# Designing a minibinder against a Pythium elicitin

The target is an elicitin, a small secreted protein, from Pythium oligandrum. The site is a helical stretch and its neighboring loops, where nonpolar side chains mix with small polar ones.

Target sequence: MFTKTLVAFAALAAVSSAATCTDEQFSDSIIKLTPAIGSVSGCTADSGFSMIPPTGLPTNDQYKKMCKSTNCKTLIKEIKDANVADCELDFSKLLPGSVPLNVYVLANNFDFVCAVVGSA

Starting binder, 94 residues: NNSNANLTPGEKADVAEAQQLIDEIFDDPNLSQKAFEKKAKRLEEIMGRLLKDKRMYKAFVMGLRSFGKKLKKGATKQDRADHKTLMKIHLRMQ

The predicted pose of the binder on its target:
């Protein structure tokens, strides 16, 4: 019962954050995220998670690796500090084949996800 | 309707040169620091004309400078790919 309630809440939260960024929100987010570029490659190397180009949210396995990675923790902190908009960044016009990614949700759920997966 | 007036001939030339410099900077695994600095300086001059938003220009320069630091330490293939993608995003958002 509790497990089903927790899963349903997480699923509803993910759906409620699915709005696509406007062009202005996208542009402002790219400006704000540029300082984080130096941490992206290290996090990708440690976890396999791709933010550039994005292929979706991390898999469970990627989250486990990210939670142990100093590079990923630094990246997440830099994204939080950037105060980007809560919307999906859609790179498809610029990077064909990319999947929209809400980096606000990624960064702000990270500690919660790590508490769940890292507690084992 | 033989021409699209989105960009002036000068702007088209600037975009083309910026694209070429991005390729030269990020696709060459043997790029020396001196060659990087020369190409980066030219790229910054061009982008200073193309990017009207001062914040966008400052972000572009910051990203390029971050790559310069990685180049000194030994830029990986992933570093080059990530920075190239970021520079293309900035250029295309013009």

The binder meets the site with its helices 3 and 4. Every structure and binding verdict here comes from computation, not experiment. Each round makes mutations in the baseline, the best binder so far, and compares the result with it.

## Round 1: N4->L and T85->S

Could N4->L and T85->S weaken the interaction with the target?

Prediction: Yes, it likely weakens greatly. Binder position 4, in a loop, has no lasting contact either way. T85 in helix 4 rests against target I52 and L95, while serine, a methyl group smaller, keeps neither contact. The binder also docks differently, so the loss cannot be pinned on that methyl. The starting design remains the baseline.

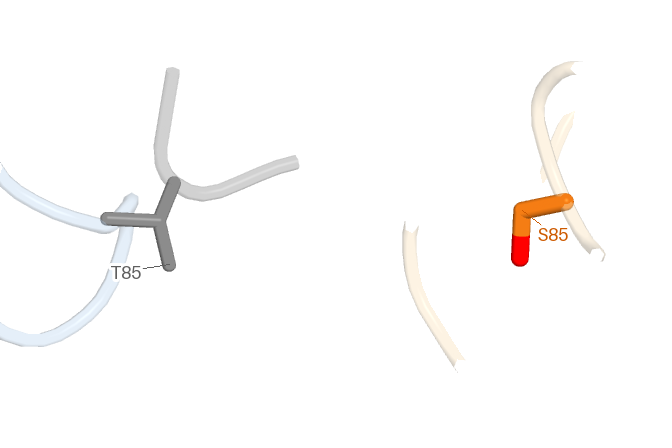
T85->S with the old binder laid onto the new pose, old side chain gray and new orange; target residues, blue in close-ups, are too distant to be drawn. Dashes in these pictures mark polar contacts in a single prediction; only those that persist from model to model count as bonds in the text.

## Round 2: D82->E and L86->F

Could D82->E and L86->F give the binder a tighter hold?

Prediction: No, a much looser hold. In helix 4, D82 grazes target I37, V40, S41 and I52, and L86 lies against target T34 and I37. Both replacements are larger and may crowd this surface, but the variant has no reliable pose in which to check.

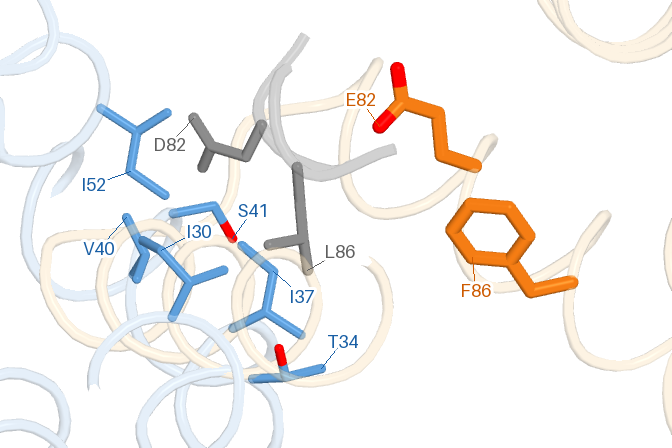
L86->F and D82->E laid onto the baseline pose, near target T34, I37, V40 and S41.

## Round 3: A59->E and R92->F

With A59->E and R92->F, would the complex be more or less stable?

Prediction: Much less stable. A59 in helix 3 sits against target I31 and T34, and R92 in helix 4 against target L94. No dependable binding mode emerges. A longer, charged side chain beside an isoleucine is a plausible cause, though the loss of arginine may contribute.

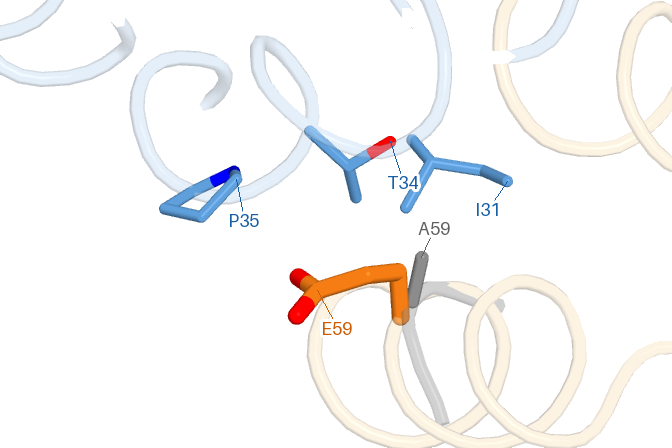
A59->E beside target I31, T34 and P35.

## Round 4: K70->M and H90->D

Do K70->M and H90->D improve recognition of the target?

Prediction: No, recognition worsens sharply, and the binder's placement becomes uncertain. K70 in helix 3 hydrogen-bonds to the backbone of target G38, which a methionine side chain cannot do in the same way. H90 in helix 4 hydrogen-bonds to target T34, and aspartate brings a negative charge there. Either change could be responsible.

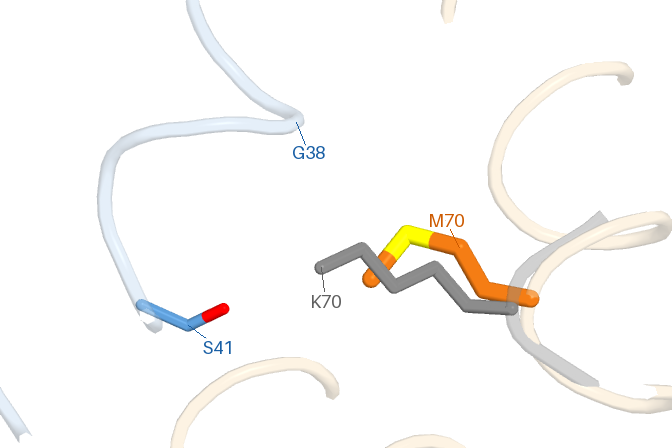
K70->M laid onto the baseline pose, near target G38 and S41.

## Round 5: D53->N and D82->F

Could D53->N and D82->F weaken the interaction?

Prediction: Yes, probably severely, with no convincing pose left. The binder's loop residue D53 only brushes target I31, and asparagine keeps its shape while removing its charge. Phenylalanine at 82 is the more drastic change, and its ring may not fit beside target V40 and S41.

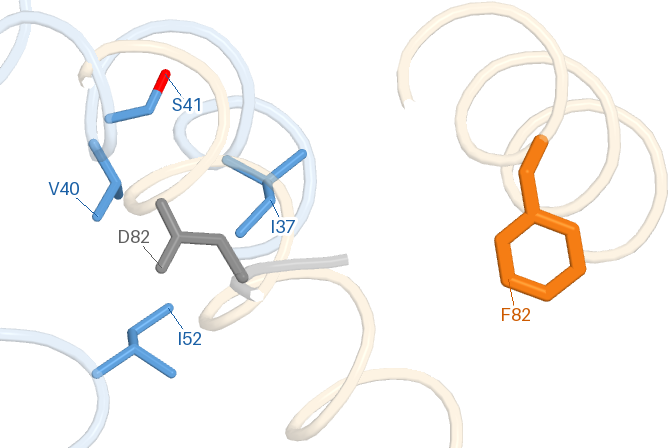
D82->F laid onto the baseline pose, among target I37, V40, S41 and I52.

## Round 6: I89->Y and R92->M

Could I89->Y and R92->M tighten the binder's hold?

Prediction: No, the hold is far looser. I89 in helix 4 nestles among target I30, F91, L94 and L95. Tyrosine reaches target F26 but gives up F91 and L95, and binder M93 loses target S27 and I30. M92 still meets target L94, so the likelier problem is a bulky ring with a polar tip in a nonpolar hollow.

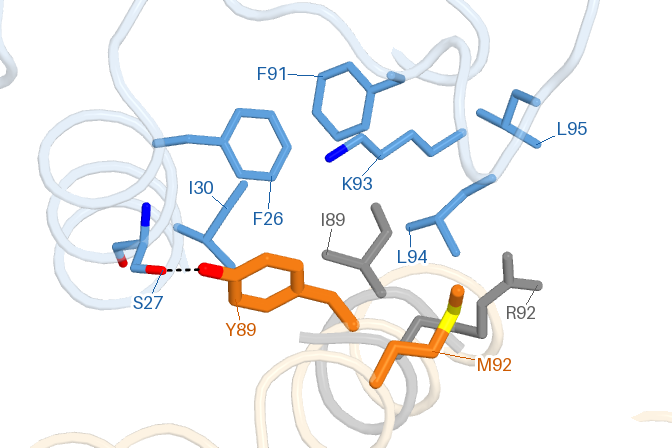
I89->Y and R92->M with target F26, I30, F91, L94 and L95.

## Round 7: K70->Q and D82->G

Would K70->Q and D82->G make the complex more or less stable?

Prediction: Far less stable, and the docking is unresolved. Glutamine is shorter than lysine and uncharged, so it may not sustain the bond to the backbone of target G38. Glycine removes the side chain at binder position 82 and tends to destabilize helices. The two effects cannot be separated.

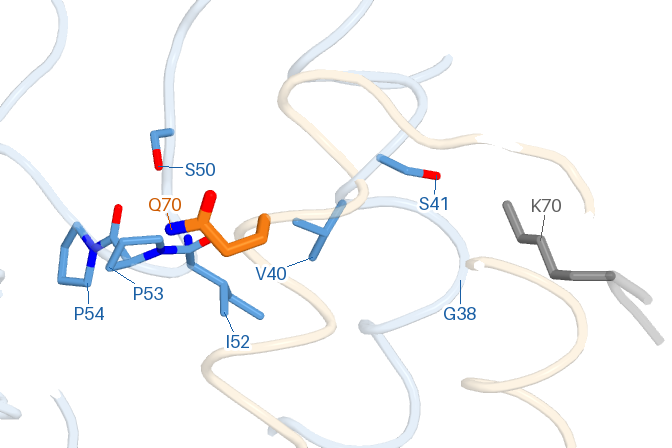
K70->Q laid onto the baseline pose, with target G38, V40 and S41 among the residues drawn.

## Round 8: Q33->I and T85->S

Do Q33->I and T85->S improve recognition?

Prediction: Yes, recognition improves. Binder position 33, in helix 2, has no persistent target contact before or after. S85 keeps target I52 but releases L95. Elsewhere, binder M56 gains target S27, Q78 gains target T44, and D82 settles against target S41, suggesting a subtle reseating.

T85->S also appears in the poor variant of round 1, so its partner mutation evidently matters, although the contacts do not show how. Both mutations enter the baseline.

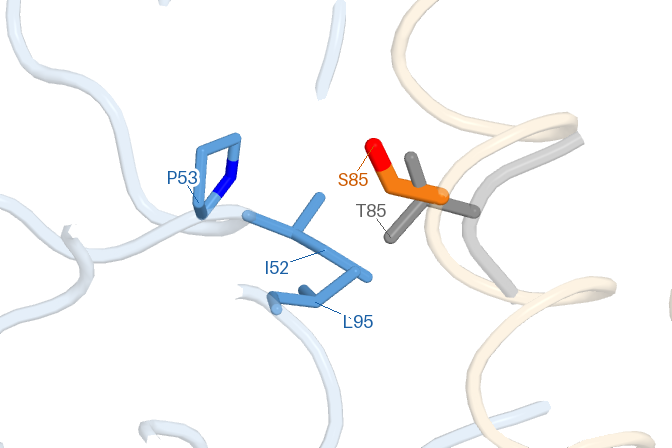
T85->S beside target I52, P53 and L95.

## Round 9: K88->Q and H90->F

Could K88->Q and H90->F weaken the interaction?

Prediction: Unlikely; they should strengthen it. In this baseline, H90 only skims target I30 and T34, without its earlier hydrogen bond. Phenylalanine packs against I30, plausibly because a nonpolar ring suits an isoleucine neighbor. Nearby in helix 4, K88 has no regular target contact, and glutamine just reaches target L95.

Binder S85 regains target L95, while A59 and L86 lose target T34. Neither mutation is tested alone, and both are carried forward.

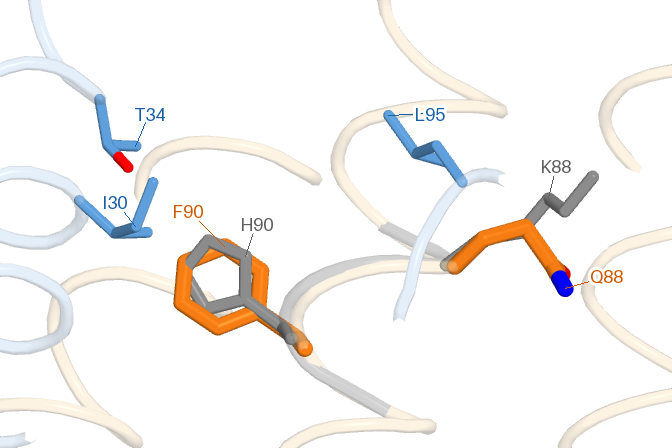
H90->F and K88->Q with target I30, T34 and L95.

## Round 10: D82->M and Q88->M

Could D82->M and Q88->M give a tighter hold?

Prediction: No, a considerably looser one. D82 now lies against target V40, S41 and I52 and hydrogen-bonds to the backbone of S41. Methionine keeps the packing and adds target T44, but loses the bond. M88 drifts from target L95, and binder I89 loses target I52. New contacts from binder A59 and Q78 apparently do not compensate. The baseline stays.

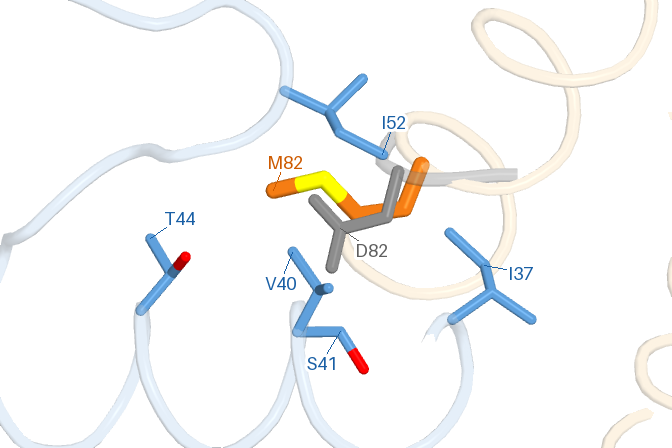
D82->M among target V40, S41, T44 and I52.

## Round 11: A59->V and Q78->D

If A59->V and Q78->D went into the binder, would the complex be more or less stable?

Prediction: Markedly less stable. Valine adds target T34 to alanine's contact with I31, but its branched side chain is less comfortable in a helix. Q78 in helix 4 spans target S41 and T44, whereas the shorter, charged aspartate reaches only S41. These small contact changes do not fully explain so large a drop.

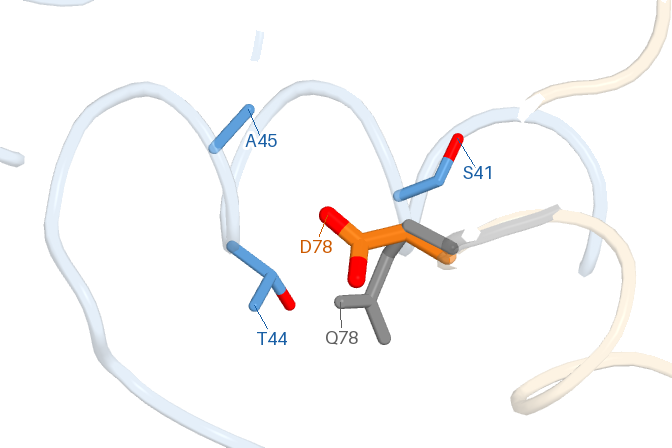
Q78->D near target S41, T44 and A45.

## Round 12: R92->K and M93->L

Do R92->K and M93->L confer better recognition?

Prediction: No; recognition is essentially unaffected. Like arginine, K92 lies along target L94 and hydrogen-bonds to its backbone. L93, at the end of helix 4, keeps methionine's contacts with target F26, I30 and L94, losing only S27. Both swaps preserve the side chain's character, which probably explains the tolerance. Neither is adopted.

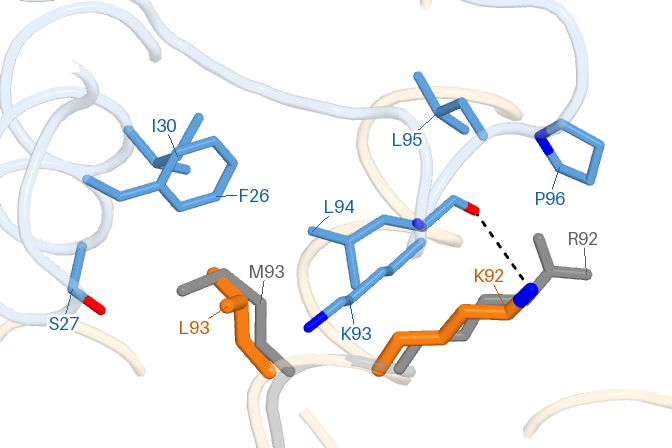
M93->L and R92->K with target F26, S27, I30 and L94.

## Round 13: A59->Y and S66->N

Could A59->Y and S66->N weaken the interaction?

Prediction: Yes, likely by a wide margin. Tyrosine extends from target I31 to T34 and P35. Also in helix 3, N66 presses on target I37, which serine only grazes. Yet binder M56 loses target S27 and I31, suggesting that the added bulk props the helix away from the target.

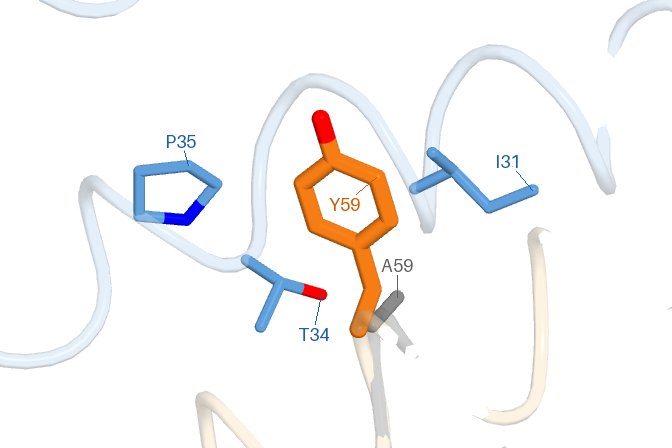
A59->Y against target I31, T34 and P35.

## Round 14: A59->L and I89->M

Could A59->L and I89->M tighten the hold?

Prediction: No, it loosens drastically, and no trustworthy pose is found. Leucine adds bulk where alanine meets target I31. Methionine replaces the branched I89, now fitted among target I30, I52, F91 and L95, with a flexible chain. Both remain nonpolar, so shape seems to matter as well as hydrophobicity.

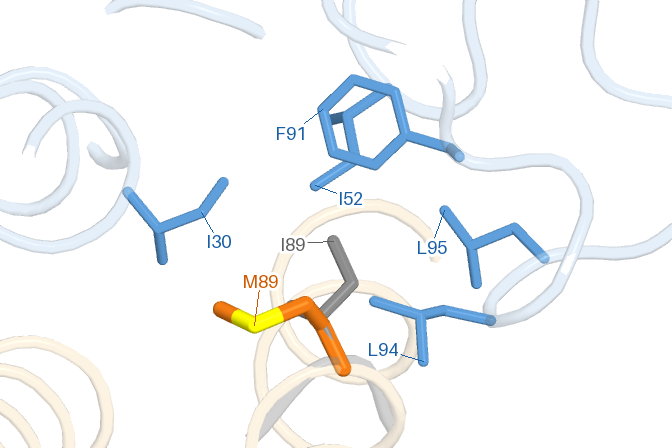
I89->M laid onto the baseline pose, among target I30, I52, F91 and L95.

## Round 15: D82->Q and S85->L

Would D82->Q and S85->L leave the complex more or less stable?

Prediction: Much less stable, with the binder's position in doubt. Glutamine lengthens and neutralizes the side chain that bonds to the backbone of target S41. Leucine could suit target I52 and L95 chemically, but may need more room than S85 occupies between them.

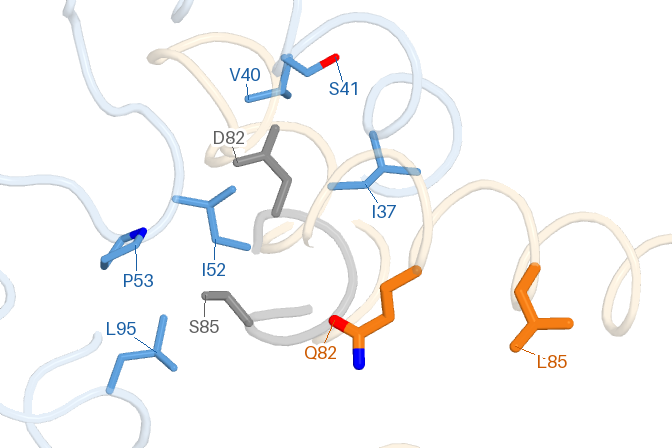
D82->Q and S85->L laid onto the baseline pose, near target S41, I52 and L95.

## Round 16: H83->Y and R92->K

Do H83->Y and R92->K improve recognition?

Prediction: No; recognition stays about the same. In helix 4, tyrosine retains histidine's contact with target I37 and adds G38, so there seems to be room for a larger ring. K92 again preserves the bond to the backbone of target L94. The baseline is unchanged.

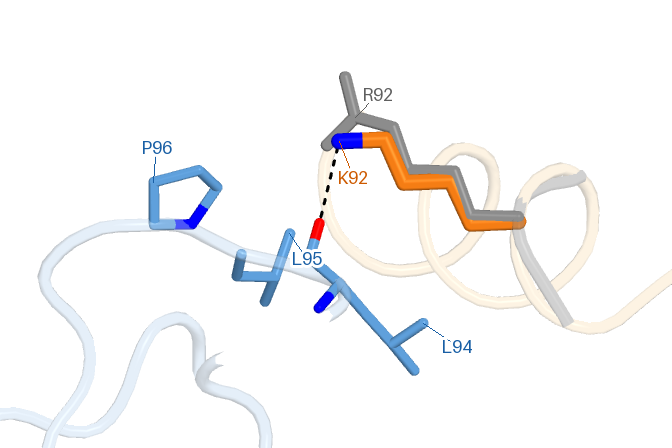
R92->K beside target L94, L95 and P96.

## Round 17: D79->E and I89->T

Could D79->E and I89->T weaken the interaction?

Prediction: Yes, they likely weaken it. In helix 4, E79 still touches target S41 but lacks aspartate's hydrogen bond to it. The smaller, more polar T89 keeps target F91 and gains F26, while losing I30, I52 and L95. Binder D82 also trades its bond to the backbone of target S41 for another to that serine. Poorer filling of the nonpolar hollow may account for part of the decline.

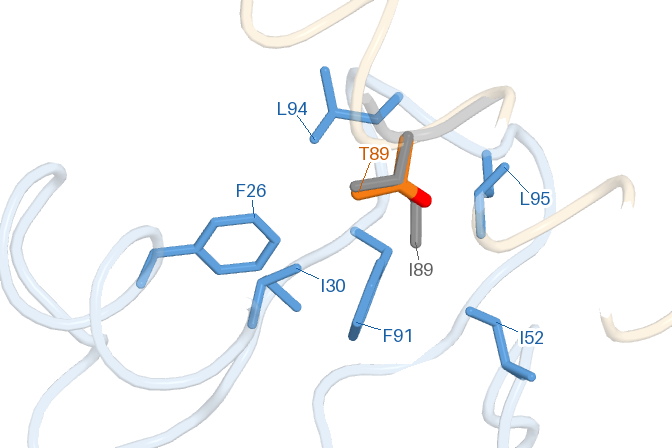
I89->T with target F26, I30, I52, F91 and L95.

## Round 18: F90->V and R92->F

Could F90->V and R92->F give a tighter hold?

Prediction: No, a looser hold. V90 hardly reaches target I30, and F92 rests on target L94 without the backbone hydrogen bond. Binder A59, M62 and L86 gain target T34, while S85 loses target L95. The lost ring packing and the lost bond are both plausible causes, and neither mutation is kept.

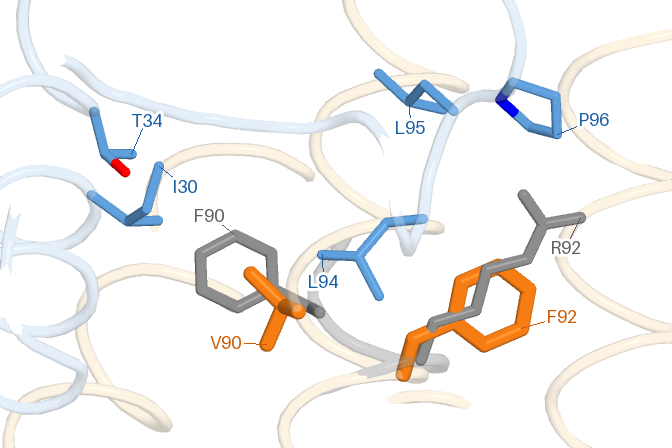
R92->F and F90->V with target I30, T34, L94 and L95.

## The final design

The best design comes from round 9 and carries Q33->I, T85->S, K88->Q and H90->F. It is predicted to bind far better than the start, with a confidently modelled interface.

Final sequence: NNSNANLTPGEKADVAEAQQLIDEIFDDPNLSIKAFEKKAKRLEEIMGRLLKDKRMYKAFVMGLRSFGKKLKKGATKQDRADHKSLMQIFLRMQ

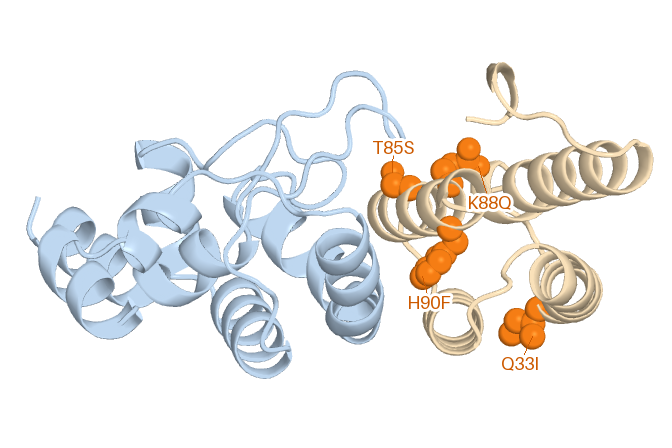
The final complex, with the target pale blue, the binder pale orange and the side chains that differ from the start as orange spheres.

## What this target wants from a binder

Because mutations come in pairs, preferences at single positions are inferences. The predictions favor a well-fitted nonpolar face on helix 4: isoleucine at 89 among target I30, I52, F91 and L95, phenylalanine at 90 against target I30, and methionine or leucine at 93 by target F26. Binder L86 and a histidine or tyrosine at 83 cover target I37, while a small residue at 85 meets target I52 and L95.

Around this face they favor polar anchors: binder D79 and D82 bonding to target S41, Q78 reaching target T44, K70 bonding to the backbone of target G38, and arginine or lysine at 92 bonding to the backbone of target L94. On helix 3, binder R55 forms a salt bridge with target D28, and M56 and M62 cover target I31 and P35, though none of these is mutated.

The predictions argue against enlarging binder A59, replacing K70, D82 or I89, or giving up the hydrogen-bond donor at 92. Every variant that does so fares worse, even when the new side chain touches more of the target.